An exposed β-strand edge poses a particular chemical problem: its backbone offers hydrogen bonds, while the greasy side chains beside it need covering. This site on a universal stress protein from Halobacteria has such an edge, next to a helix bearing both charged and nonpolar groups.

Target sequence: MYDSVLVATDGSSGTTETLAHATSIARDNDATLHGLYVVDRRLYVAADKANQDEVRQSLEEEGDVALDDIVVGGEEAGVEVVTTMAEGIPHKTITDYAEEEDIDVIVMGTHGRTGRDRVANLGSVTERVVQSAPVPVLVVHIE

Starting minibinder, 64 residues: SNDHVPVAIERRIEDGRTLFYIYGYTLKGEKVNGPVIEVKNDREFQEAMRKLPAFFEEFKRRYQ

Predicted structure:
């Protein structure tokens, strides 16, 4: 039923559990696992100009690590993996990717990288994706 | 495109139990709660995921 599974991640503490669920779905369906990391322009354009490149590079390095974890996890499970690093507004980038790549299900955690998101049931990115995605979203709630 | 209707399945752990909350949104943006499913192992998780496409189509039919 599922041919393509998308895990969208920001590299936060819930990534392992979220990845485990995405990988499990892909394995059970012999599906391709897509990993997407979005460099959020809003996180670094708000910084002082002198710091913007450093913040951007830090986010890109975190993205590289997060996507590599997805590759390793998928390979250990015998699942085909495709990874993409993109830059933009996260929820728009995620939903556009899902439509463009014919994703059947999106897998995301409940929390973003900022502490503000921990107060709500869903992080702002996850909430926006759930409300606008062209396909079902599996939300992994992180306590 | 207006041919998709938001549907989510949220995994939570409550009192040592793994629960899946299925919900969606109407075209007016109102949240509609679906069933809550307890999942005790990987087999039950995969069964829940297999049912999701049918629930998604039923939700679209009722709330579009």
């Amino acid at each position: 039923m599922y041919d393509s599974v998308l895990v969208a991640t920001d590299g936060s503490s819930g990534t392992t559990e979220t990845l485990a669920h995405a990988t499990s779905i892909a394995r059970d369906n012999d599906a391709t696992l897509h990993g997407l990391y979005v460099v959020d322009r809003r996180l670094y354009v708000a910084a002082d100009k002198a710091n913007q490149d450093e913040v951007r590079q830090s986010l890109e390095e975190e993205g590289d690590v997060a996507l590599d974890d997805i590759v390793v996890g998928g390979e250990e499970a015998g699942v085909e993996v495709v990874t993409t690093m993109a830059e933009g507004i996260p929820h728009k980038t995620i939903t556009d990717y899902a439509e463009e790549e014919d994703i059947d299900v999106i897998v995301m955690g409940t929390h973003g990288r900022t502490g503000r998101d921990r107060v709500a049931n869903l992080g702002s990115v996850t909430e926006r994706v759930v409300q606008s995605a062209p396909v079902p979203v599996l939300v992994v709630h992180i306590e | 495109s207006n041919d998709h209707v938001p549907v989510a399945i949220e995994r939570r752990i409550e009192d040592g139990r793994t629960l899946f909350y299925i919900y969606g949104y109407t075209l007016k943006g109102e949240k509609v709660n679906g069933p809550v499913i307890e999942v005790k192992n990987d087999r039950e998780f995969q069964e829940a995921m297999r049912k999701l496409p049918a629930f998604f189509e039923e939700f679209k039919r009722r709330y579009q």

The binder's first strand pairs with the target's Val137 to His141, and its helix lies against the target's Tyr2, Ile25 and Pro136. All structures and outcomes here are computed, with binding assessed by scoring modelled complexes rather than by experiment. Each step mutates the incumbent, the best binder so far.

## Step 1: Positions 7, 10 and 11

Val7 to Phe, Glu10 to Gln and Arg11 to Phe together are predicted to bind worse. Position 7 loses its backbone hydrogen bond to the target's Val137, positions 10 and 11 lose theirs to His141, and the salt bridge to the target's Glu17 disappears. Frayed strand pairing is a plausible cause, though no single mutation can be blamed.

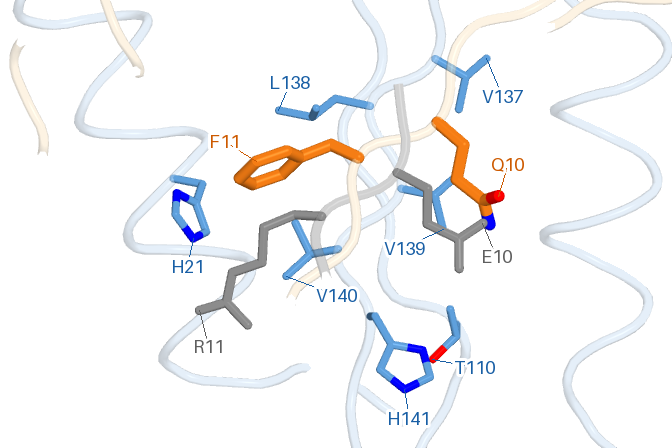
Arg11 to Phe and Glu10 to Gln, with old side chains gray, new ones orange, and target residues including His21, Val139 and His141 blue. Here and below, any dashes link polar atoms that lie close in one sampled model; the description keeps to bonds found in a majority of the models.

## Step 2: Position 52

Leu52 to Asp is far inferior by the score. The helix leucine rests on the target's Pro136, and with aspartate the binder cannot be placed reliably. Burying a carboxylate against a nonpolar ring is probably too costly.

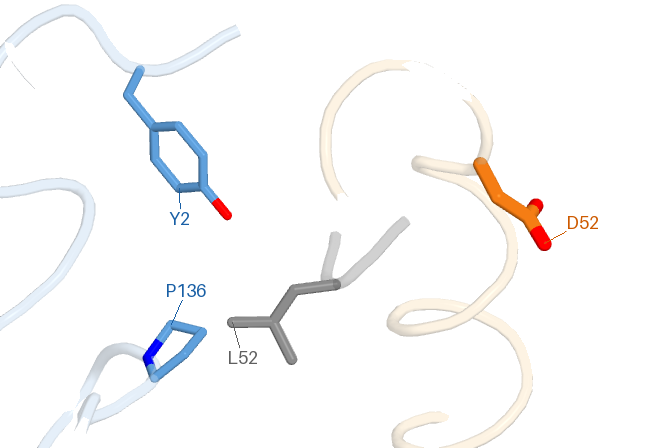
Leu52 to Asp, laid onto the earlier pose, beside the target's Tyr2 and Pro136.

## Step 3: Position 42

Asp42 to Thr is predicted to bind more tightly and becomes the incumbent. This helix aspartate hydrogen-bonds to the target's Ser24 and forms a salt bridge with Arg27, whereas threonine only grazes Ser24. The binder's Ala8 gains packing on the target's Val137, but the local contacts do not explain the improvement.

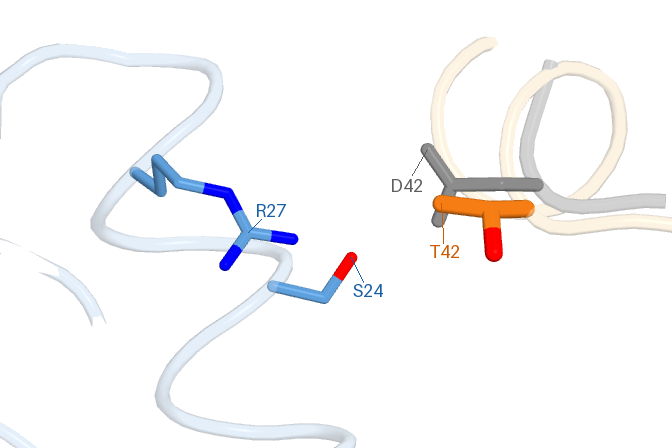
Asp42 to Thr beside the target's Ser24 and Arg27.

## Step 4: Position 53

With Pro53 to Leu, predicted binding is much weaker. Proline, in the helix, sits against the target's Tyr2, but the binder now shifts and leucine meets the target's Ala120 and Leu122. The binder's His4 and Ala8 lose packing and its Arg11 loses the salt bridge, so the cost may lie in the changed pose.

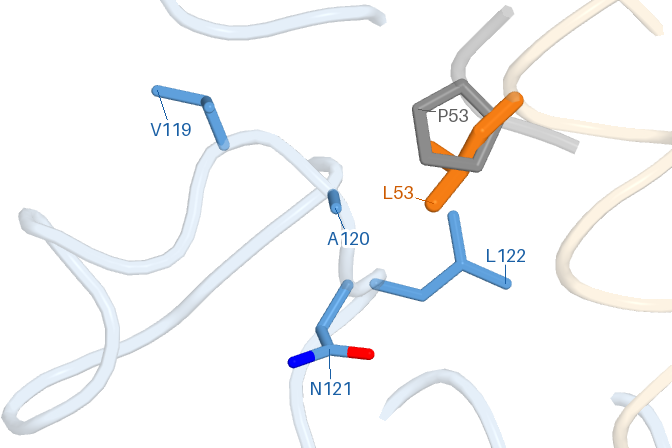
Pro53 to Leu, with the old binder laid onto the new pose, near the target's Ala120 and Leu122.

## Step 5: Position 20

Phe20 to Leu is far superior by the score and is carried forward. Phenylalanine reaches from the second strand to the target's Leu138, while leucine makes no lasting contact with the target. The binder's Gln46 regains a hydrogen bond to the backbone of the target's Ser24. Perhaps the smaller residue lets its neighbours settle, though the contacts hardly account for so large a gain.

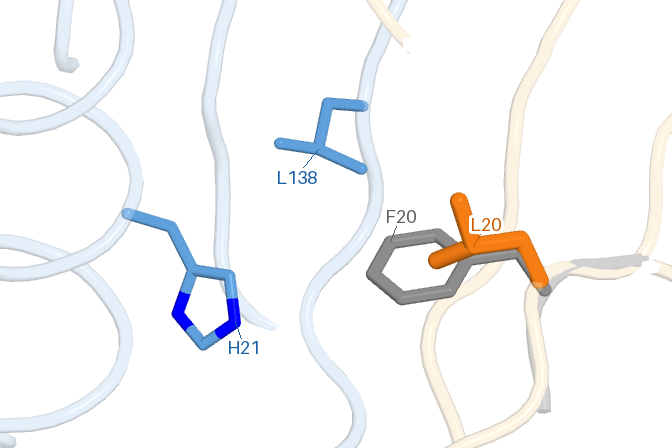
Phe20 to Leu near the target's His21 and Leu138.

## Step 6: Positions 20, 35 and 45

Leu20 to Phe, Pro35 to Glu and Phe45 to Leu are together predicted to bind far worse, and no dependable complex emerges. Pro35, on the third strand, has no stable target contact, but Phe45 in the helix covers the target's His21, Ser24, Ile25 and Leu138. Shrinking it and undoing the previous gain could both contribute.

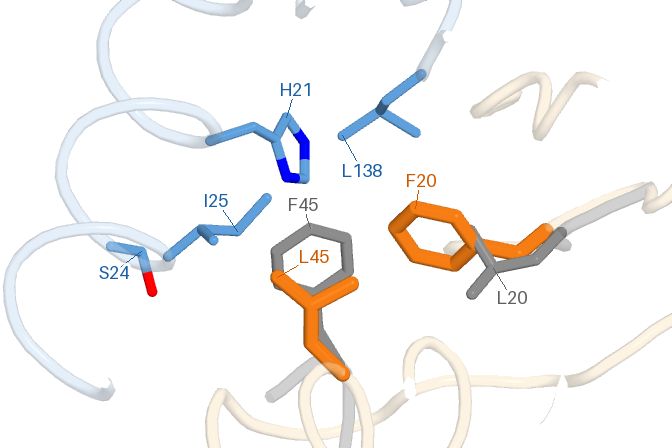
Phe45 to Leu and Leu20 to Phe with the target's His21, Ile25 and Leu138.

## Step 7: Position 42

Thr42 to Asp proves far inferior by the score. Both residues merely brush the target's Ser24, so aspartate does not recover its original salt bridge. Along the strand, the binder's Arg12 loses a hydrogen bond to the target's His141. As in step 3, the neutral residue is preferred, for reasons that remain unclear.

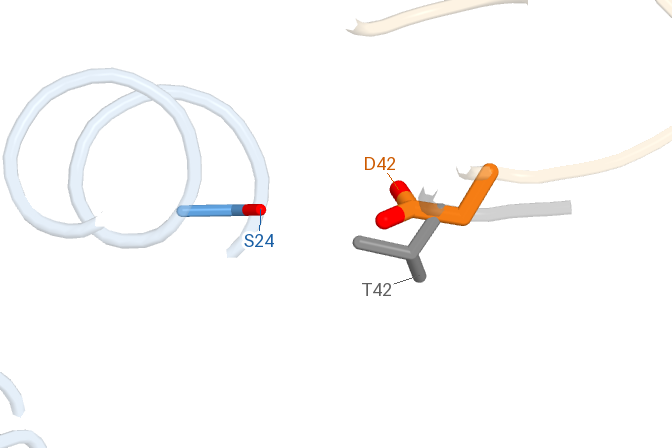
Thr42 to Asp beside the target's Ser24.

## Step 8: Position 6

Pro6 to Ser leaves predicted binding about the same and is not kept. Early in the first strand, proline leans on the target's Gln131, whereas serine hydrogen-bonds to the backbone of Val130 and Gln131. The binder's His4 also gains contacts, possibly offset by packing lost at its Val7, Arg11 and Phe45.

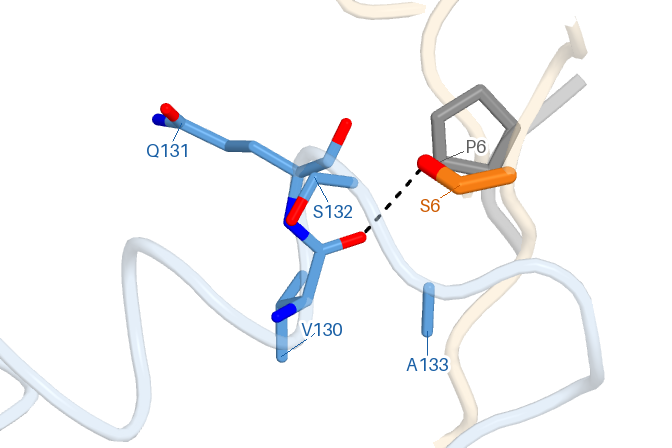
Pro6 to Ser beside the target's Val130 through Ala133.

## Step 9: Positions 6, 9 and 53

Pro6 to Ser, Ile9 to Leu and Pro53 to Leu together are predicted to bind better, and all enter the incumbent. Ser6 bonds to the backbone of the target's Val130. Leu9 preserves isoleucine's strand pairing and its contact with the target's Leu138. Leu53 now covers the target's Met1 as well as Tyr2.

Ser6 alone was neutral, and Leu53 alone did much worse in an earlier background. Context evidently matters, and no one mutation can claim the gain.

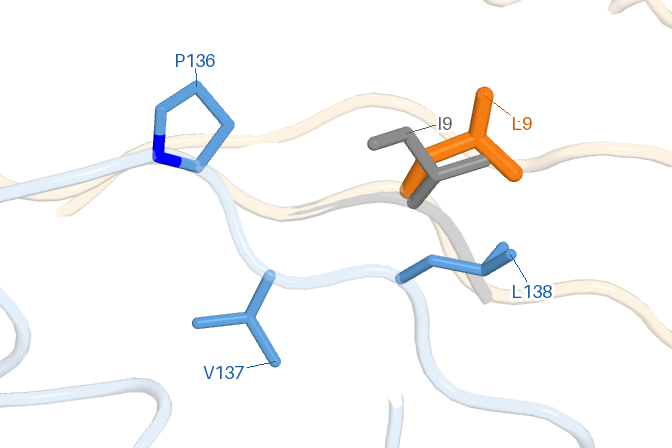
Ile9 to Leu beside the target's Pro136, Val137 and Leu138.

## Step 10: Position 2

Asn2 to Asp is level by the score, so the incumbent stays. This loop asparagine only skims the target's Ser132, and aspartate finds no regular partner, suggesting there is little to lose here.

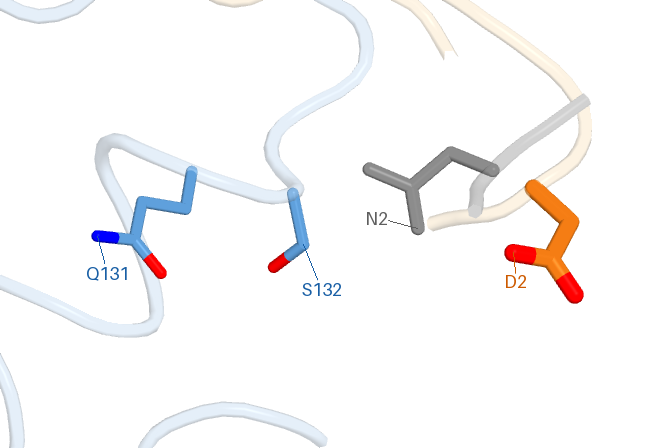
Asn2 to Asp near the target's Gln131 and Ser132.

## Step 11: Position 11

Arg11 to Tyr is predicted to bind more weakly. Tyrosine keeps the backbone pairing with the target's Val139 and His141 and lies against His21, but gives up the salt bridge to Glu17 and a further bond to the His141 backbone. As with phenylalanine in step 1, aromatic packing seems a poor substitute for the charge.

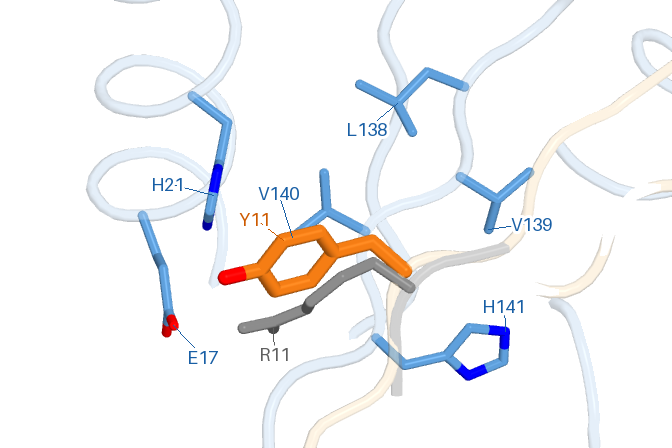
Arg11 to Tyr with the target's Glu17, His21, Val139 and His141.

## Step 12: Position 49

Met49 to Leu is inferior by the score. Both helix residues contact the target's Tyr2 and Ile25 and hydrogen-bond to Tyr2 through their backbone. The losses appear at the binder's Arg11 and Phe45, hinting that branched leucine seats the binder less comfortably than flexible methionine.

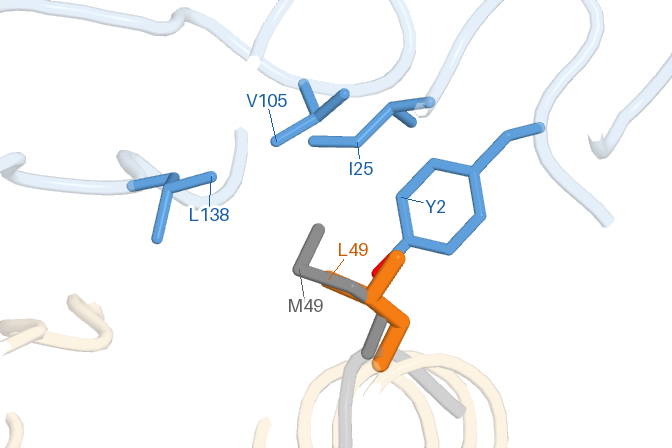
Met49 to Leu among the target's Tyr2, Ile25, Val105 and Leu138.

## Step 13: Position 46

Gln46 to Asn makes no appreciable difference to predicted binding, and glutamine stays. The shorter amide gives up packing against the target's Asp28 but still hydrogen-bonds to it, which may be all this helix position needs.

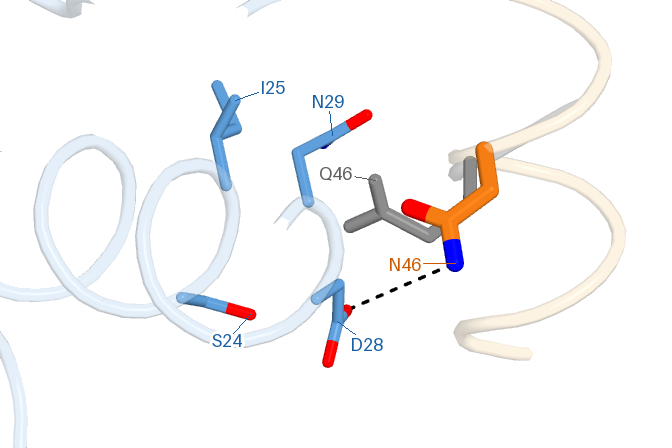
Gln46 to Asn beside the target's Ser24, Asp28 and Asn29.

## Step 14: Position 2

Asn2 to His roughly ties with the incumbent and is set aside. Histidine lightly touches the target's Gln131 in addition to Ser132, again consistent with a peripheral position.

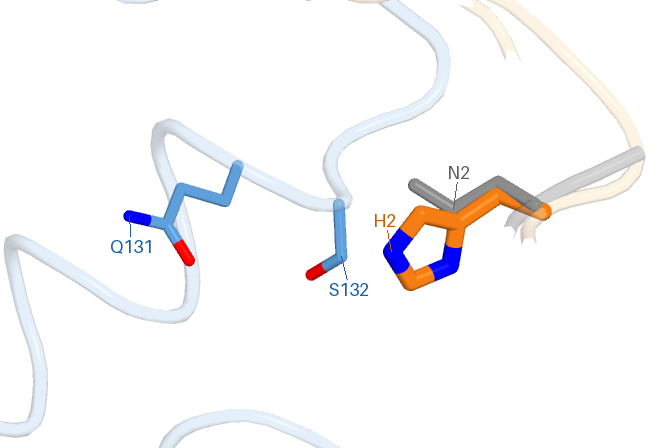
Asn2 to His near the target's Gln131 and Ser132.

## Step 15: Position 53

Leu53 to Thr is predicted to bind much more weakly. Leucine nestles against the target's Met1 and Tyr2, which the shorter, more polar threonine scarcely reaches. In this incumbent, hydrophobic cover for the target's N-terminus appears valuable.

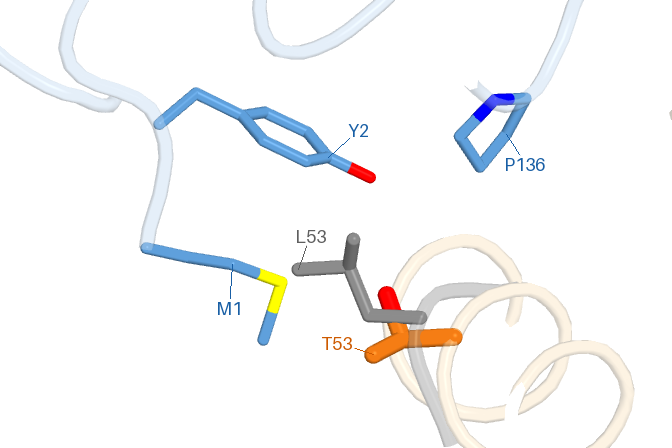
Leu53 to Thr with the target's Met1, Tyr2 and Pro136.

## Step 16: Position 10

Glu10 to Arg comes out far inferior by the score. Either side chain lies against the target's Val139, but the binder's Arg11 and Arg12 now lose hydrogen bonds to the target's His141, and its Phe45 leaves the target's Leu138. Adding a positive charge beside these arginines may unsettle the end of the strand.

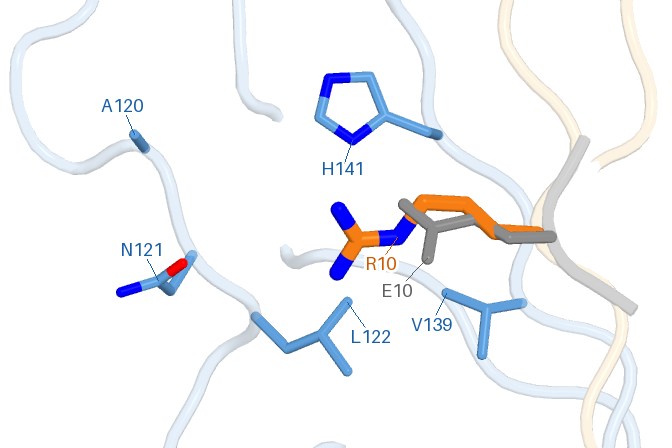
Glu10 to Arg near the target's Leu122, Val139 and His141.

## Step 17: Position 50

With Arg50 to Lys, predicted binding is essentially unchanged, and arginine remains. It reaches from the helix to the target's Met1, a contact that lysine does not maintain and that seems dispensable.

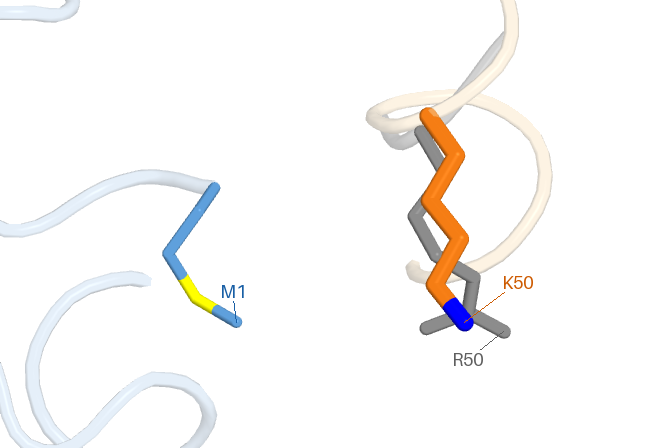
Arg50 to Lys near the target's Met1.

## Step 18: Positions 8, 25 and 46

Ala8 to Gly, Tyr25 to Ile and Gln46 to Thr are jointly predicted to bind far worse, with no trustworthy placement on the target. In the incumbent, Ala8 meets the target's Val130 and Val137, Tyr25 its Val130 and Gln131, and Gln46 its Asp28. Each side chain shrinks, and glycine may loosen the strand, but the effects cannot be separated.

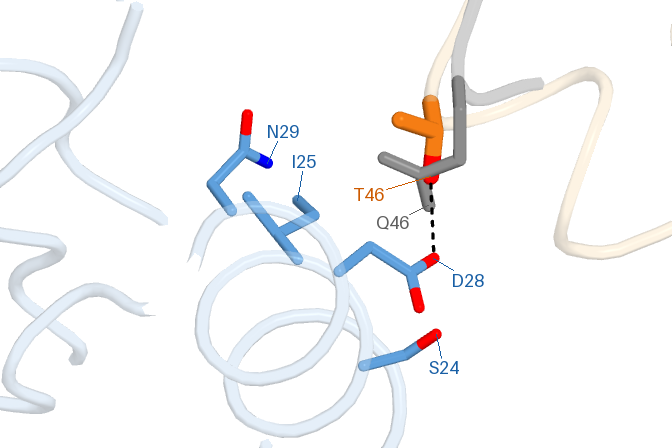
Gln46 to Thr with the target's Ser24, Asp28 and Asn29.

## Step 19: Position 45

Phe45 to Trp is predicted to bind worse. Tryptophan retains contact with the target's His21 and Leu138 but loses Ile25, suggesting that the larger ring fits this patch less well.

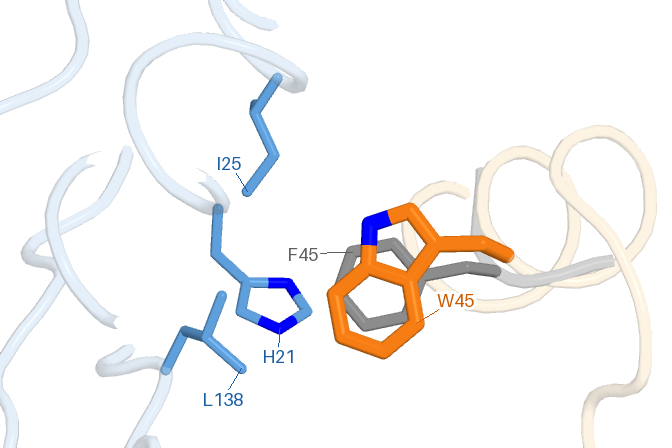
Phe45 to Trp against the target's His21, Ile25 and Leu138.

## The resulting design

The best design is that of step 9, far superior to the start by the score and with a confidently predicted interface. It carries Pro6 to Ser, Ile9 to Leu, Phe20 to Leu, Asp42 to Thr and Pro53 to Leu.

Final sequence: SNDHVSVALERRIEDGRTLLYIYGYTLKGEKVNGPVIEVKNTREFQEAMRKLLAFFEEFKRRYQ

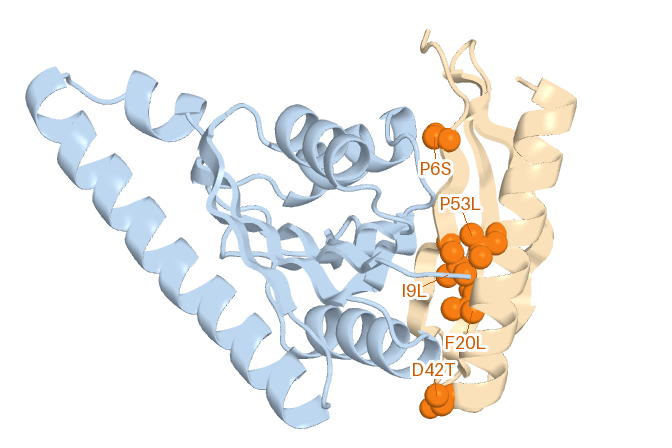
The final complex, with the target pale blue, the binder pale orange and side chains that differ from the start as orange spheres.

## What this target wants

The predictions favor a strand whose positions 7, 9 and 11 pair with the backbone of the target's Val137, Val139 and His141. Ala8 and Leu9 on that strand supply nonpolar cover, while its Arg11 engages the target's Glu17 and its Arg12 the target's His141. Arginine at binder position 10 and an aromatic ring at 11 are best avoided.

On the binder's helix, they favor well-fitted hydrophobic residues: Phe45 for the target's His21, Ile25 and Leu138, Met49 for its Tyr2 and Ile25, Leu52 for its Pro136 and, in the final background, Leu53 for its Met1 and Tyr2. Tryptophan at 45, leucine at 49, aspartate at 52 and threonine at 53 all weaken predicted binding.

At the binder's margins, leucine is favored over phenylalanine at 20 and threonine over aspartate at 42, although neither makes much contact. Positions 2 and 50 tolerate the mutations tried, and 46 accepts either amide as a partner for the target's Asp28.